Changing a nanobody against a DUF4363 protein

The target, a DUF4363 domain-containing protein from a Pyrinomonadaceae bacterium: MKKLLLPIALLSCLAFAGCSKDAEIESFITEFETVTQTMTSKIESGDAEGAKKVFDEKKESLKASWDGIKGARGFQVSEESKKKLMASVTKNVTALSGAVMKGAMKGGNANDMKSLLKEYQDIFKM

The starting nanobody: DVQLVESGGGLVQPGGSLRLSCAASESILGISNMAWYRQGPGEQRELVAVIFSDGSTGYADSVKGRFTISRDNAKNMVYLLMSNLRPEDTAVYYCNRGWEEPWGQGTQVTVSS

Structure prediction before any mutation:
């Protein structure tokens, strides 16, 4: 056998009418969870500047990925993928918000963390 | 869209007690952090108490030992029991999930000698 078939590019379902958006949702979830968990860990360790740097580096990629999936019609998205997406967003927003609240109660530089949380939440308002 | 409505404020003497209520329009309390904030005259809104999604709680130093946050997930209610109130506790009190717009109208607590 002369060639291994590597995974075909992750994105080409759109070539067929009615192609599912499930793979794009999984890709968003993976990137979103990685970014959010890194930000949360940095805020918990007192590194708000590092958390902002992580978000700033990924914010445009996350926005683009979200824009690609937010307009999906019901038949383009399985119920399982929709549930998984909603559960992932809820869990990760809650975790990051909790880390920010804990920091704010300690009396640190809460304004920077609050501003970062607002920018983070704004991804979903477009 | 989740709506949060505060109630239970009023006029009370120093040393008195009040219980504030926050009604949520949807069943979100078991999966969200919920918090009470207050804004005194000419002051910025400050975080007072939080109940996290896992049920653990946190308090600002200024209210530790005097205020207790709790929730009733079945009724979609969050409470703030305020004891041994002081004039400096005078403020409009708000509930929120984490600085999310829009804020409710709040409930006024006035502690006056």
């Amino acid at each position: 056998m002369k060639k291994l078939l590597l995974p075909i590019a992750l994105l080409s379902c759109l070539a067929f009418a009615g192609c599912s958006k499930d793979a794009e949702i999984e890709s968003f979830i993976t990137e979103f969870e990685t970014v959010t968990q890194t930000m949360t860990s940095k805020i918990e360790s007192g590194d708000a500047e590092g958390a902002k740097k992580v978000f700033d580096e990924k914010k445009e990629s996350l926005k683009a990925s979200w824009d690609g999936i937010k307009g999906a019609r019901g038949f383009q998205v399985s119920e399982e993928s929709k549930k998984k997406l909603m559960a992932s967003v809820t869990k990760n927003v809650t975790a990051l918000s909790g880390a920010v609240m804990k920091g704010a109660m300690k009396g640190g530089n809460a304004n920077d963390m609050k501003s970062l949380l607002k920018e983070y939440q704004d991804i979903f308002k477009m | 869209d989740v709506q949060l409505v505060e109630s239970g404020g009023g006029l009370v003497q120093p040393g008195g007690s009040l219980r504030l209520s926050c009604a949520a329009s949807e069943s979100i309390l078991g999966i969200s952090n919920m918090a009470w904030y207050r804004q005194g005259p000419g002051e910025q809104r400050e975080l007072v108490a939080v109940i996290f999604s896992d049920g653990s709680t946190g308090y600002a130093d200024s209210v530790k030992g005097r205020f207790t946050i709790s929730r009733d997930n079945a009724k979609n209610m969050v409470y703030l029991l305020m004891s041994n109130l002081r004039p400096e506790d005078t403020a409009v009190y708000y509930c929120n999930r984490g600085w999310e717009e829009p804020w409710g109208q709040g409930t006024q607590v006035t502690v006056s000698s």

The site lay on the target's helices. From CDR1, the nanobody's I31 rested on target T90, while its backbone hydrogen-bonded to target T94. Binder N33 bonded to the backbone of that threonine and lay against target M101. Framework L47 covered target M101 and M105. In CDR2, V50 met target M105, and F52 lay over target G98 and K102. From CDR3, W99 reached target V100, M101, A104 and K114.

All structures and binding changes here came from computer prediction, not measurement. Numbering runs sequentially along each chain, without an antibody scheme. Every change was made in the nanobody, and each round was compared with the parent sequence, the best design up to that point.

1. N33H brought a large predicted loss. The histidine pressed against target T94, S97 and M101 and hydrogen-bonded to S97, but the bond to the T94 backbone disappeared. Binder I31 also lost its contacts, and W99 left target V100. The ring probably could not fit where the smaller amide had without displacing its neighbours.

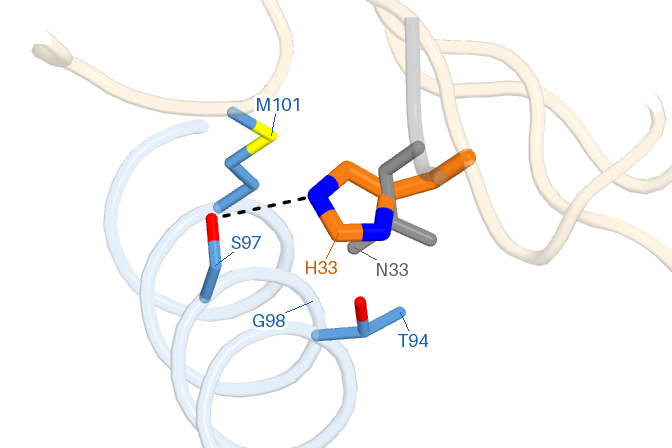
N33H near target T94, S97, G98 and M101, with the old side chain gray, the new one orange and target residues blue. These views use one predicted model apiece and draw its polar contacts as dashes; the discussion ignores those that don't recur across predictions.

2. With G58N+Y59I+E100L, predicted binding fell. N58 settled against target M105, which I59 only grazed, as the tyrosine had. L100 engaged target V93, S97 and Q121, and the backbone of binder E101 bonded to Q121. However, binder I31 lost its hold and W99 slipped off target V100, which may have outweighed the additions.

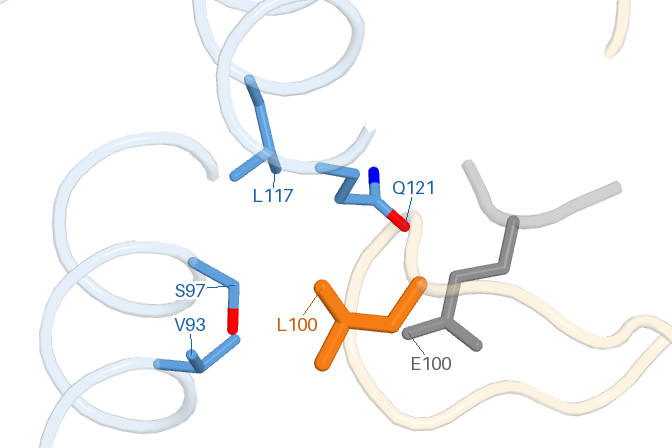
E100L beside target V93, S97, L117 and Q121.

3. S32A+W99Y left predicted binding about level. Position 32 still only brushed target T94. The smaller ring at 99 kept target V100 and K114 while giving up M101 and A104, suggesting that the tryptophan's full reach was dispensable.

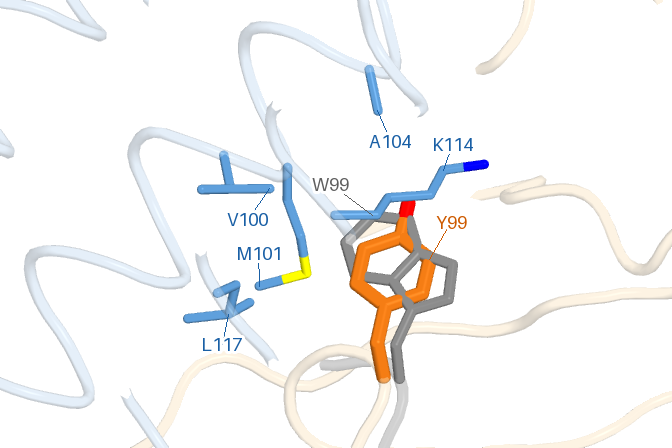
W99Y with target V100, M101, A104, K114 and L117.

4. A large predicted loss followed V50T+S53G+Y59I. No reliable binding arrangement emerged, so the new contacts were unknown. Only V50 of the three had sat firmly on the target, at M105. A hydroxyl may have suited that nonpolar contact poorly, but its effect was not isolated.

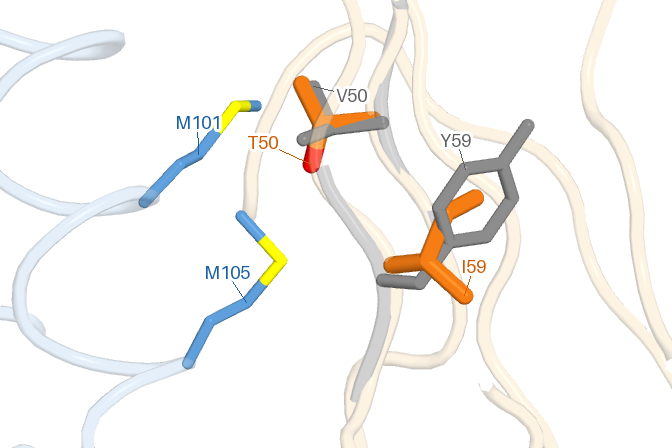
V50T+Y59I laid onto the parent's pose, near target M101 and M105.

5. S32T+F52M+E100R produced a predicted loss. T32 made no consistent contact, and R100 only skimmed target V93, Q121 and M126. M52 covered target G98 and K102 just as the phenylalanine had, so the contacts offered no clear explanation.

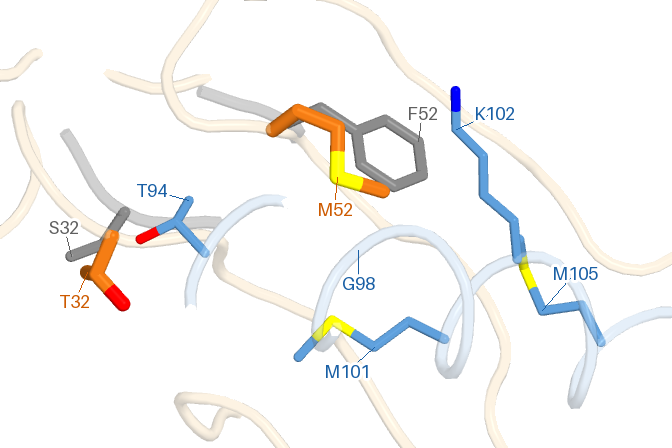
F52M+S32T near target T94, G98, M101, K102 and M105.

6. For I31V+S32P, the predicted loss was large, and the nanobody could not be placed with confidence. In the parent, the backbone of I31 had bonded to target T94. Proline restricts backbone geometry and may have distorted this stretch of CDR1, although the valine was not tested separately.

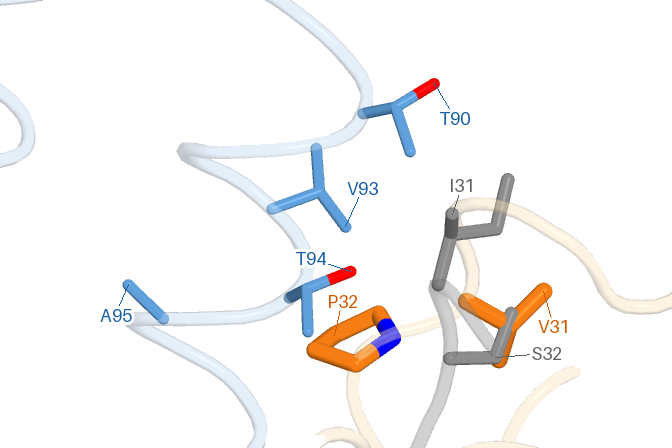
I31V+S32P laid onto the parent's pose, beside target T90, V93, T94 and A95.

7. W99D made little predicted difference. The aspartate abandoned target V100, M101 and A104 but stayed against K114 and formed a salt bridge with it. The charge pairing apparently compensated for the lost nonpolar surface.

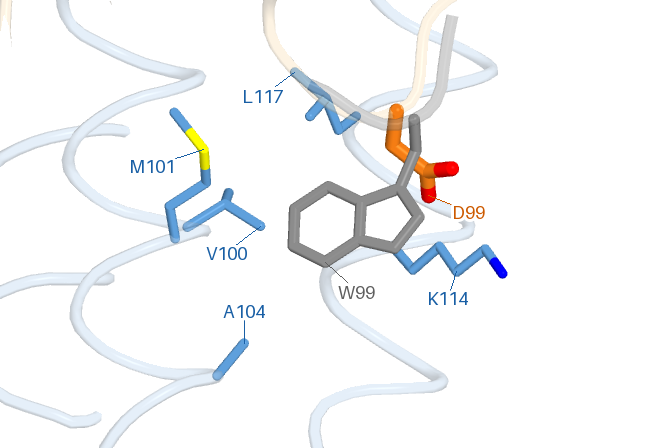
W99D with target V100, M101, A104, K114 and L117.

8. I31A+W99Y+E100I gave a predicted gain and became the parent sequence. A31 lost the isoleucine's contacts. Y99 lay on target V100, M101, K114 and L117, with its backbone bonded to Q121, and I100 reached target V93. The backbone of binder G98 also bonded to target S97, and binder E101 formed a salt bridge with target K125. A better-seated CDR3 plausibly explained the gain, though no single change could be credited.

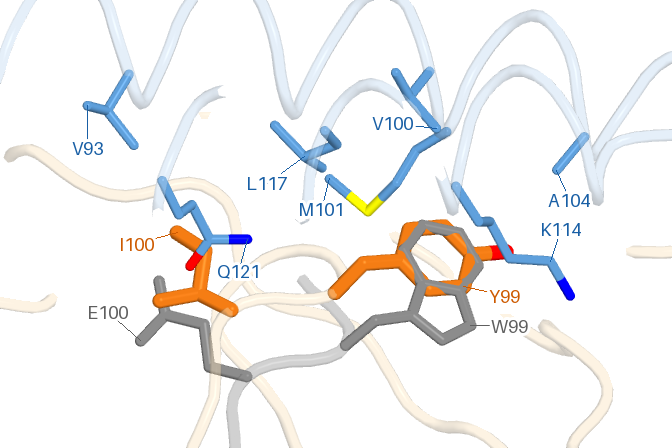
W99Y+E100I among target V93, V100, M101, A104, K114, L117 and Q121.

9. F52Q alone caused a predicted loss. Phenylalanine had lain closely on target G98, M101 and K102, whereas glutamine only grazed them, and the bridge from binder E101 to target K125 vanished. A glycine leaves a flat opening on a helix, which a nonpolar ring probably covered better than a flexible amide.

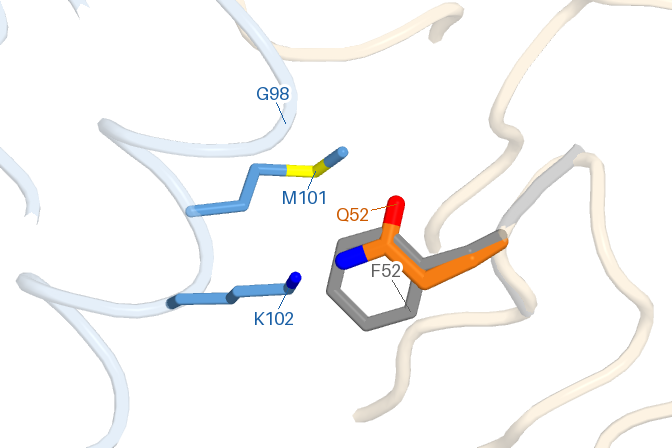
F52Q facing target G98, M101 and K102.

10. N33R+G58P+R97Y led to a large predicted loss, with no dependable model of the complex. Binder G58 and R97 had been marginal contacts, while N33 had bonded to the backbone of target T94. Crowding at 33 would agree with round 1, but the other changes could also have disturbed their loops.

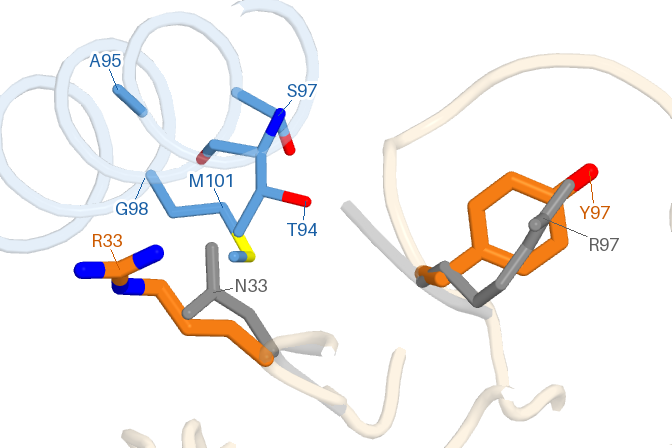
N33R+R97Y laid onto the parent's pose, near target T94, A95, S97, G98 and M101.

11. Predicted binding dropped steeply with F52Y+G98I, and the nanobody's placement became uncertain. Binder G98 had bonded through its backbone to target S97, and a branched side chain may have obstructed that close approach. The tyrosine also added a hydroxyl to a ring that had fitted against the helix.

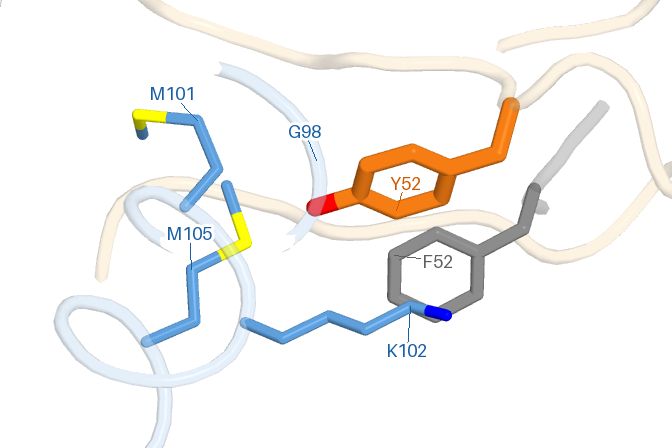
F52Y near target G98, M101, K102 and M105.

12. V50I+F52Y+S53D resulted in a predicted loss. I50 retained target M101 and M105, position 53 stayed without a stable partner, and binder I100 picked up target S97. Y52, however, left target M101 and only brushed G98 and K102. That looser fit was a plausible cause, echoing round 9.

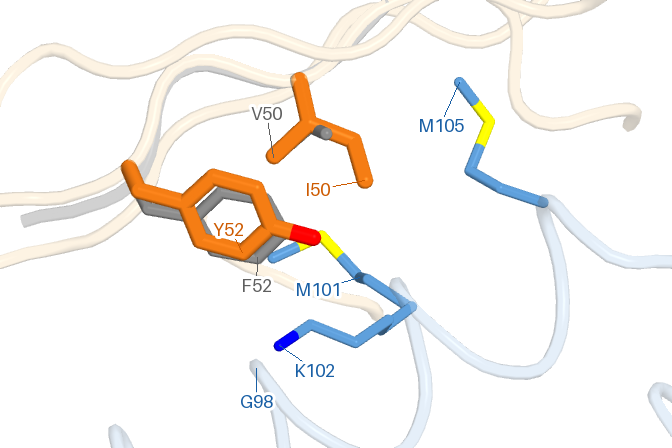
V50I+F52Y against target G98, M101, K102 and M105.

13. A31Q+Y99W+I100L incurred a large predicted loss. Q31 hardly reached target T94, and L100 added target Q121 to the existing V93 contact. W99 kept target K114 and the backbone bond to Q121 but lost V100, M101 and L117. The links from binder G98 to target S97 and from binder E101 to target K125 also broke, suggesting that this combination unseated CDR3.

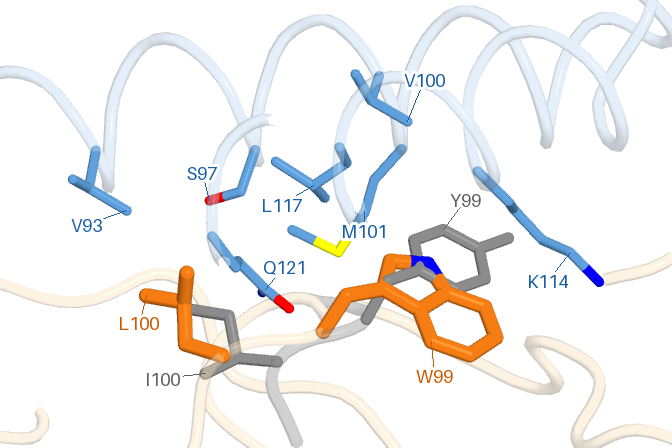
Y99W+I100L among target V93, S97, V100, M101, K114, L117 and Q121.

14. G58D yielded a predicted gain and was carried forward. Glycine had scarcely met target M105, whereas aspartate rested against it, with no salt bridge evident. The added contact may have helped, although asparagine had made it too within the losing combination of round 2.

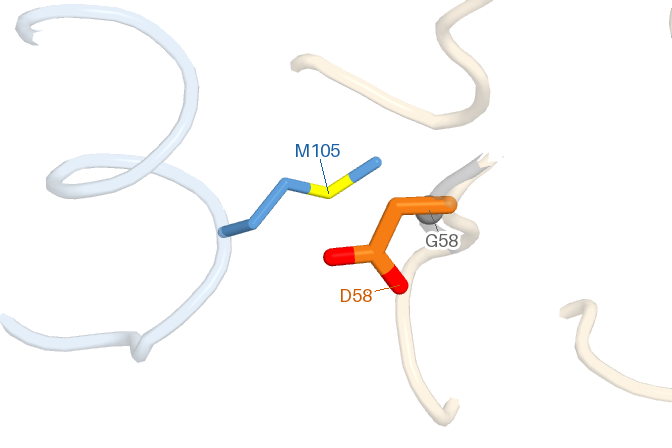
G58D beside target M105.

15. S32T+F52L+I100L was predicted to bind much like the parent sequence. T32 skimmed target T90 and T94. L52 gave up target G98 and only brushed M101 and K102, and binder Y99 lost its backbone bond to target Q121. L100 added target V93 and L117 to S97 and Q121, perhaps offsetting those losses.

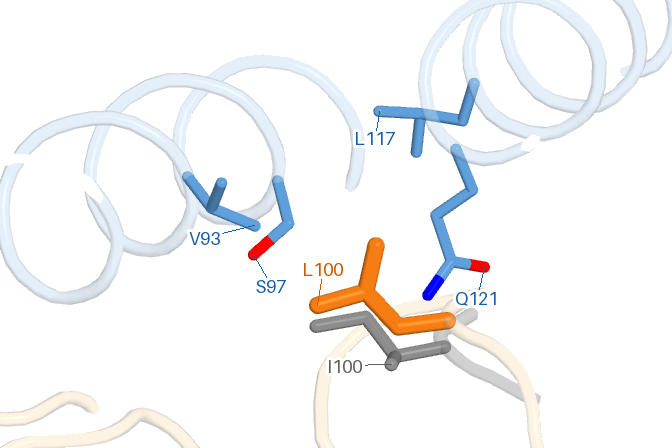
I100L with target V93, S97, L117 and Q121.

16. The outcome of S53T+Y59F+Y99F was a predicted loss. Positions 53 and 59 remained at the fringes of target T94 and M105, respectively. F99 kept the tyrosine's contacts except target L117. The missing hydroxyl may have mattered, but aspartate had been tolerated without L117 in round 7, so the cause remained uncertain.

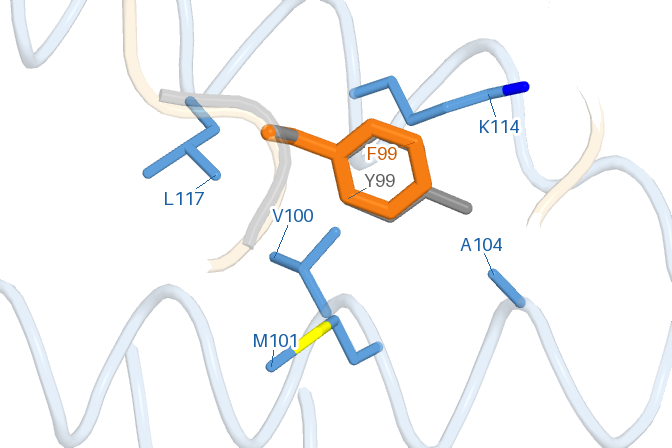
Y99F with target V100, M101, A104, K114 and L117.

17. S32I+T57I delivered a predicted gain, making it the new parent sequence. I32 lightly touched target T90 as well as T94, while position 57 had no persistent partner before or after. Such sparse contacts did not explain the improvement.

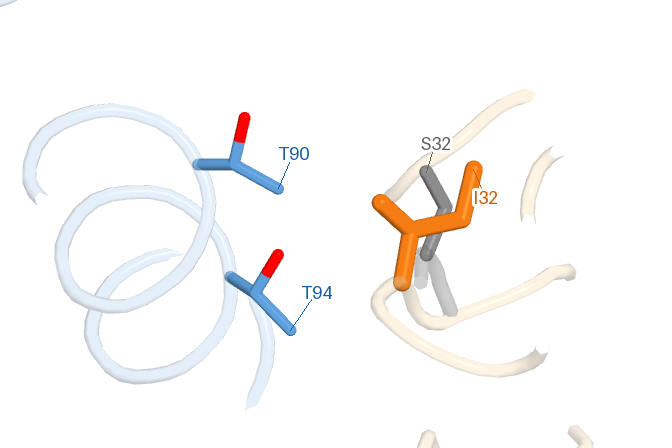
S32I near target T90 and T94.

18. D58G+I100E, restoring two starting residues, had no clear predicted effect and was not kept. G58 loosened from target M105, while E100 lay against target Q121 as the isoleucine had. Binder G98 took up a backbone bond to Q121 as binder Y99 and E101 lost theirs, and Y99 traded target A104 for L117. Rearrangement of CDR3 may have made up for the reversal at 58.

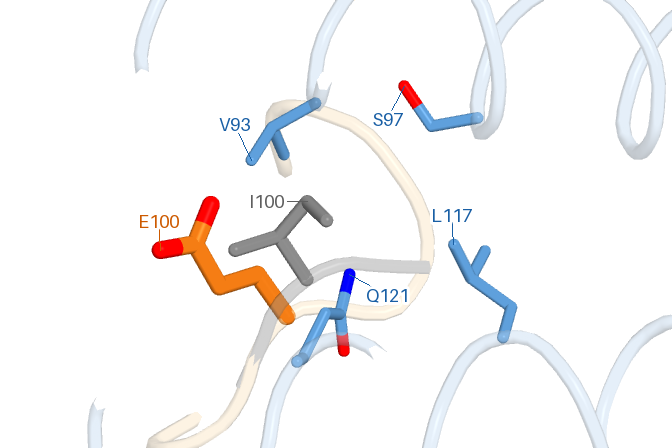
I100E beside target V93, S97, L117 and Q121.

The best design came from round 17 and carried I31A+S32I+T57I+G58D+W99Y+E100I. It showed a large predicted gain over the start, with a confidently modelled interface.

Its sequence: DVQLVESGGGLVQPGGSLRLSCAASESILGAINMAWYRQGPGEQRELVAVIFSDGSIDYADSVKGRFTISRDNAKNMVYLLMSNLRPEDTAVYYCNRGYIEPWGQGTQVTVSS

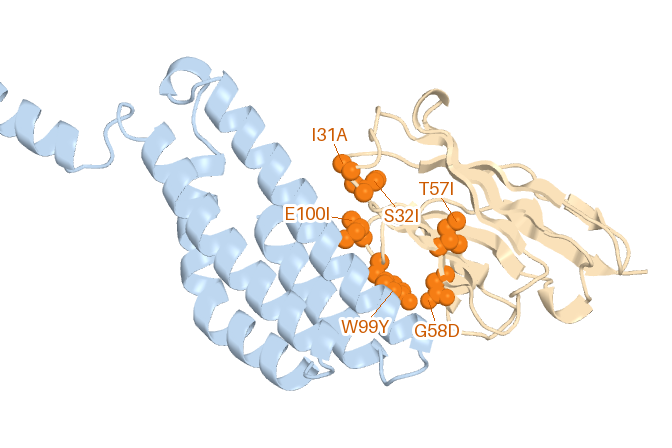
The final complex, with the target pale blue, the nanobody pale orange and side chains differing from the start as orange spheres.

The predictions favored a binder that covered the target's two methionines and secured that patch with hydrogen bonds on either side. Nonpolar L47 and V50 covered target M101, while L47 and D58 met target M105. The compact amide of N33 and the backbone of A31 held target T94. Phenylalanine was the preferred residue at 52, over target G98 and K102, though leucine passed in one combination.

In CDR3, the predictions favored Y99 across target V100, M101, A104 and K114, with I100 against target Q121, but both positions accepted an acidic residue in some setting. The backbones of Y99 and E101 bonded to target Q121, and the E101 carboxylate paired with target K118 and K125. Bulkier residues at 33 and polar groups at 52 were the clearest things to avoid. Proline at 32 or 58, threonine at 50 and isoleucine at binder 98 were also suspect, although each was tried only alongside other changes.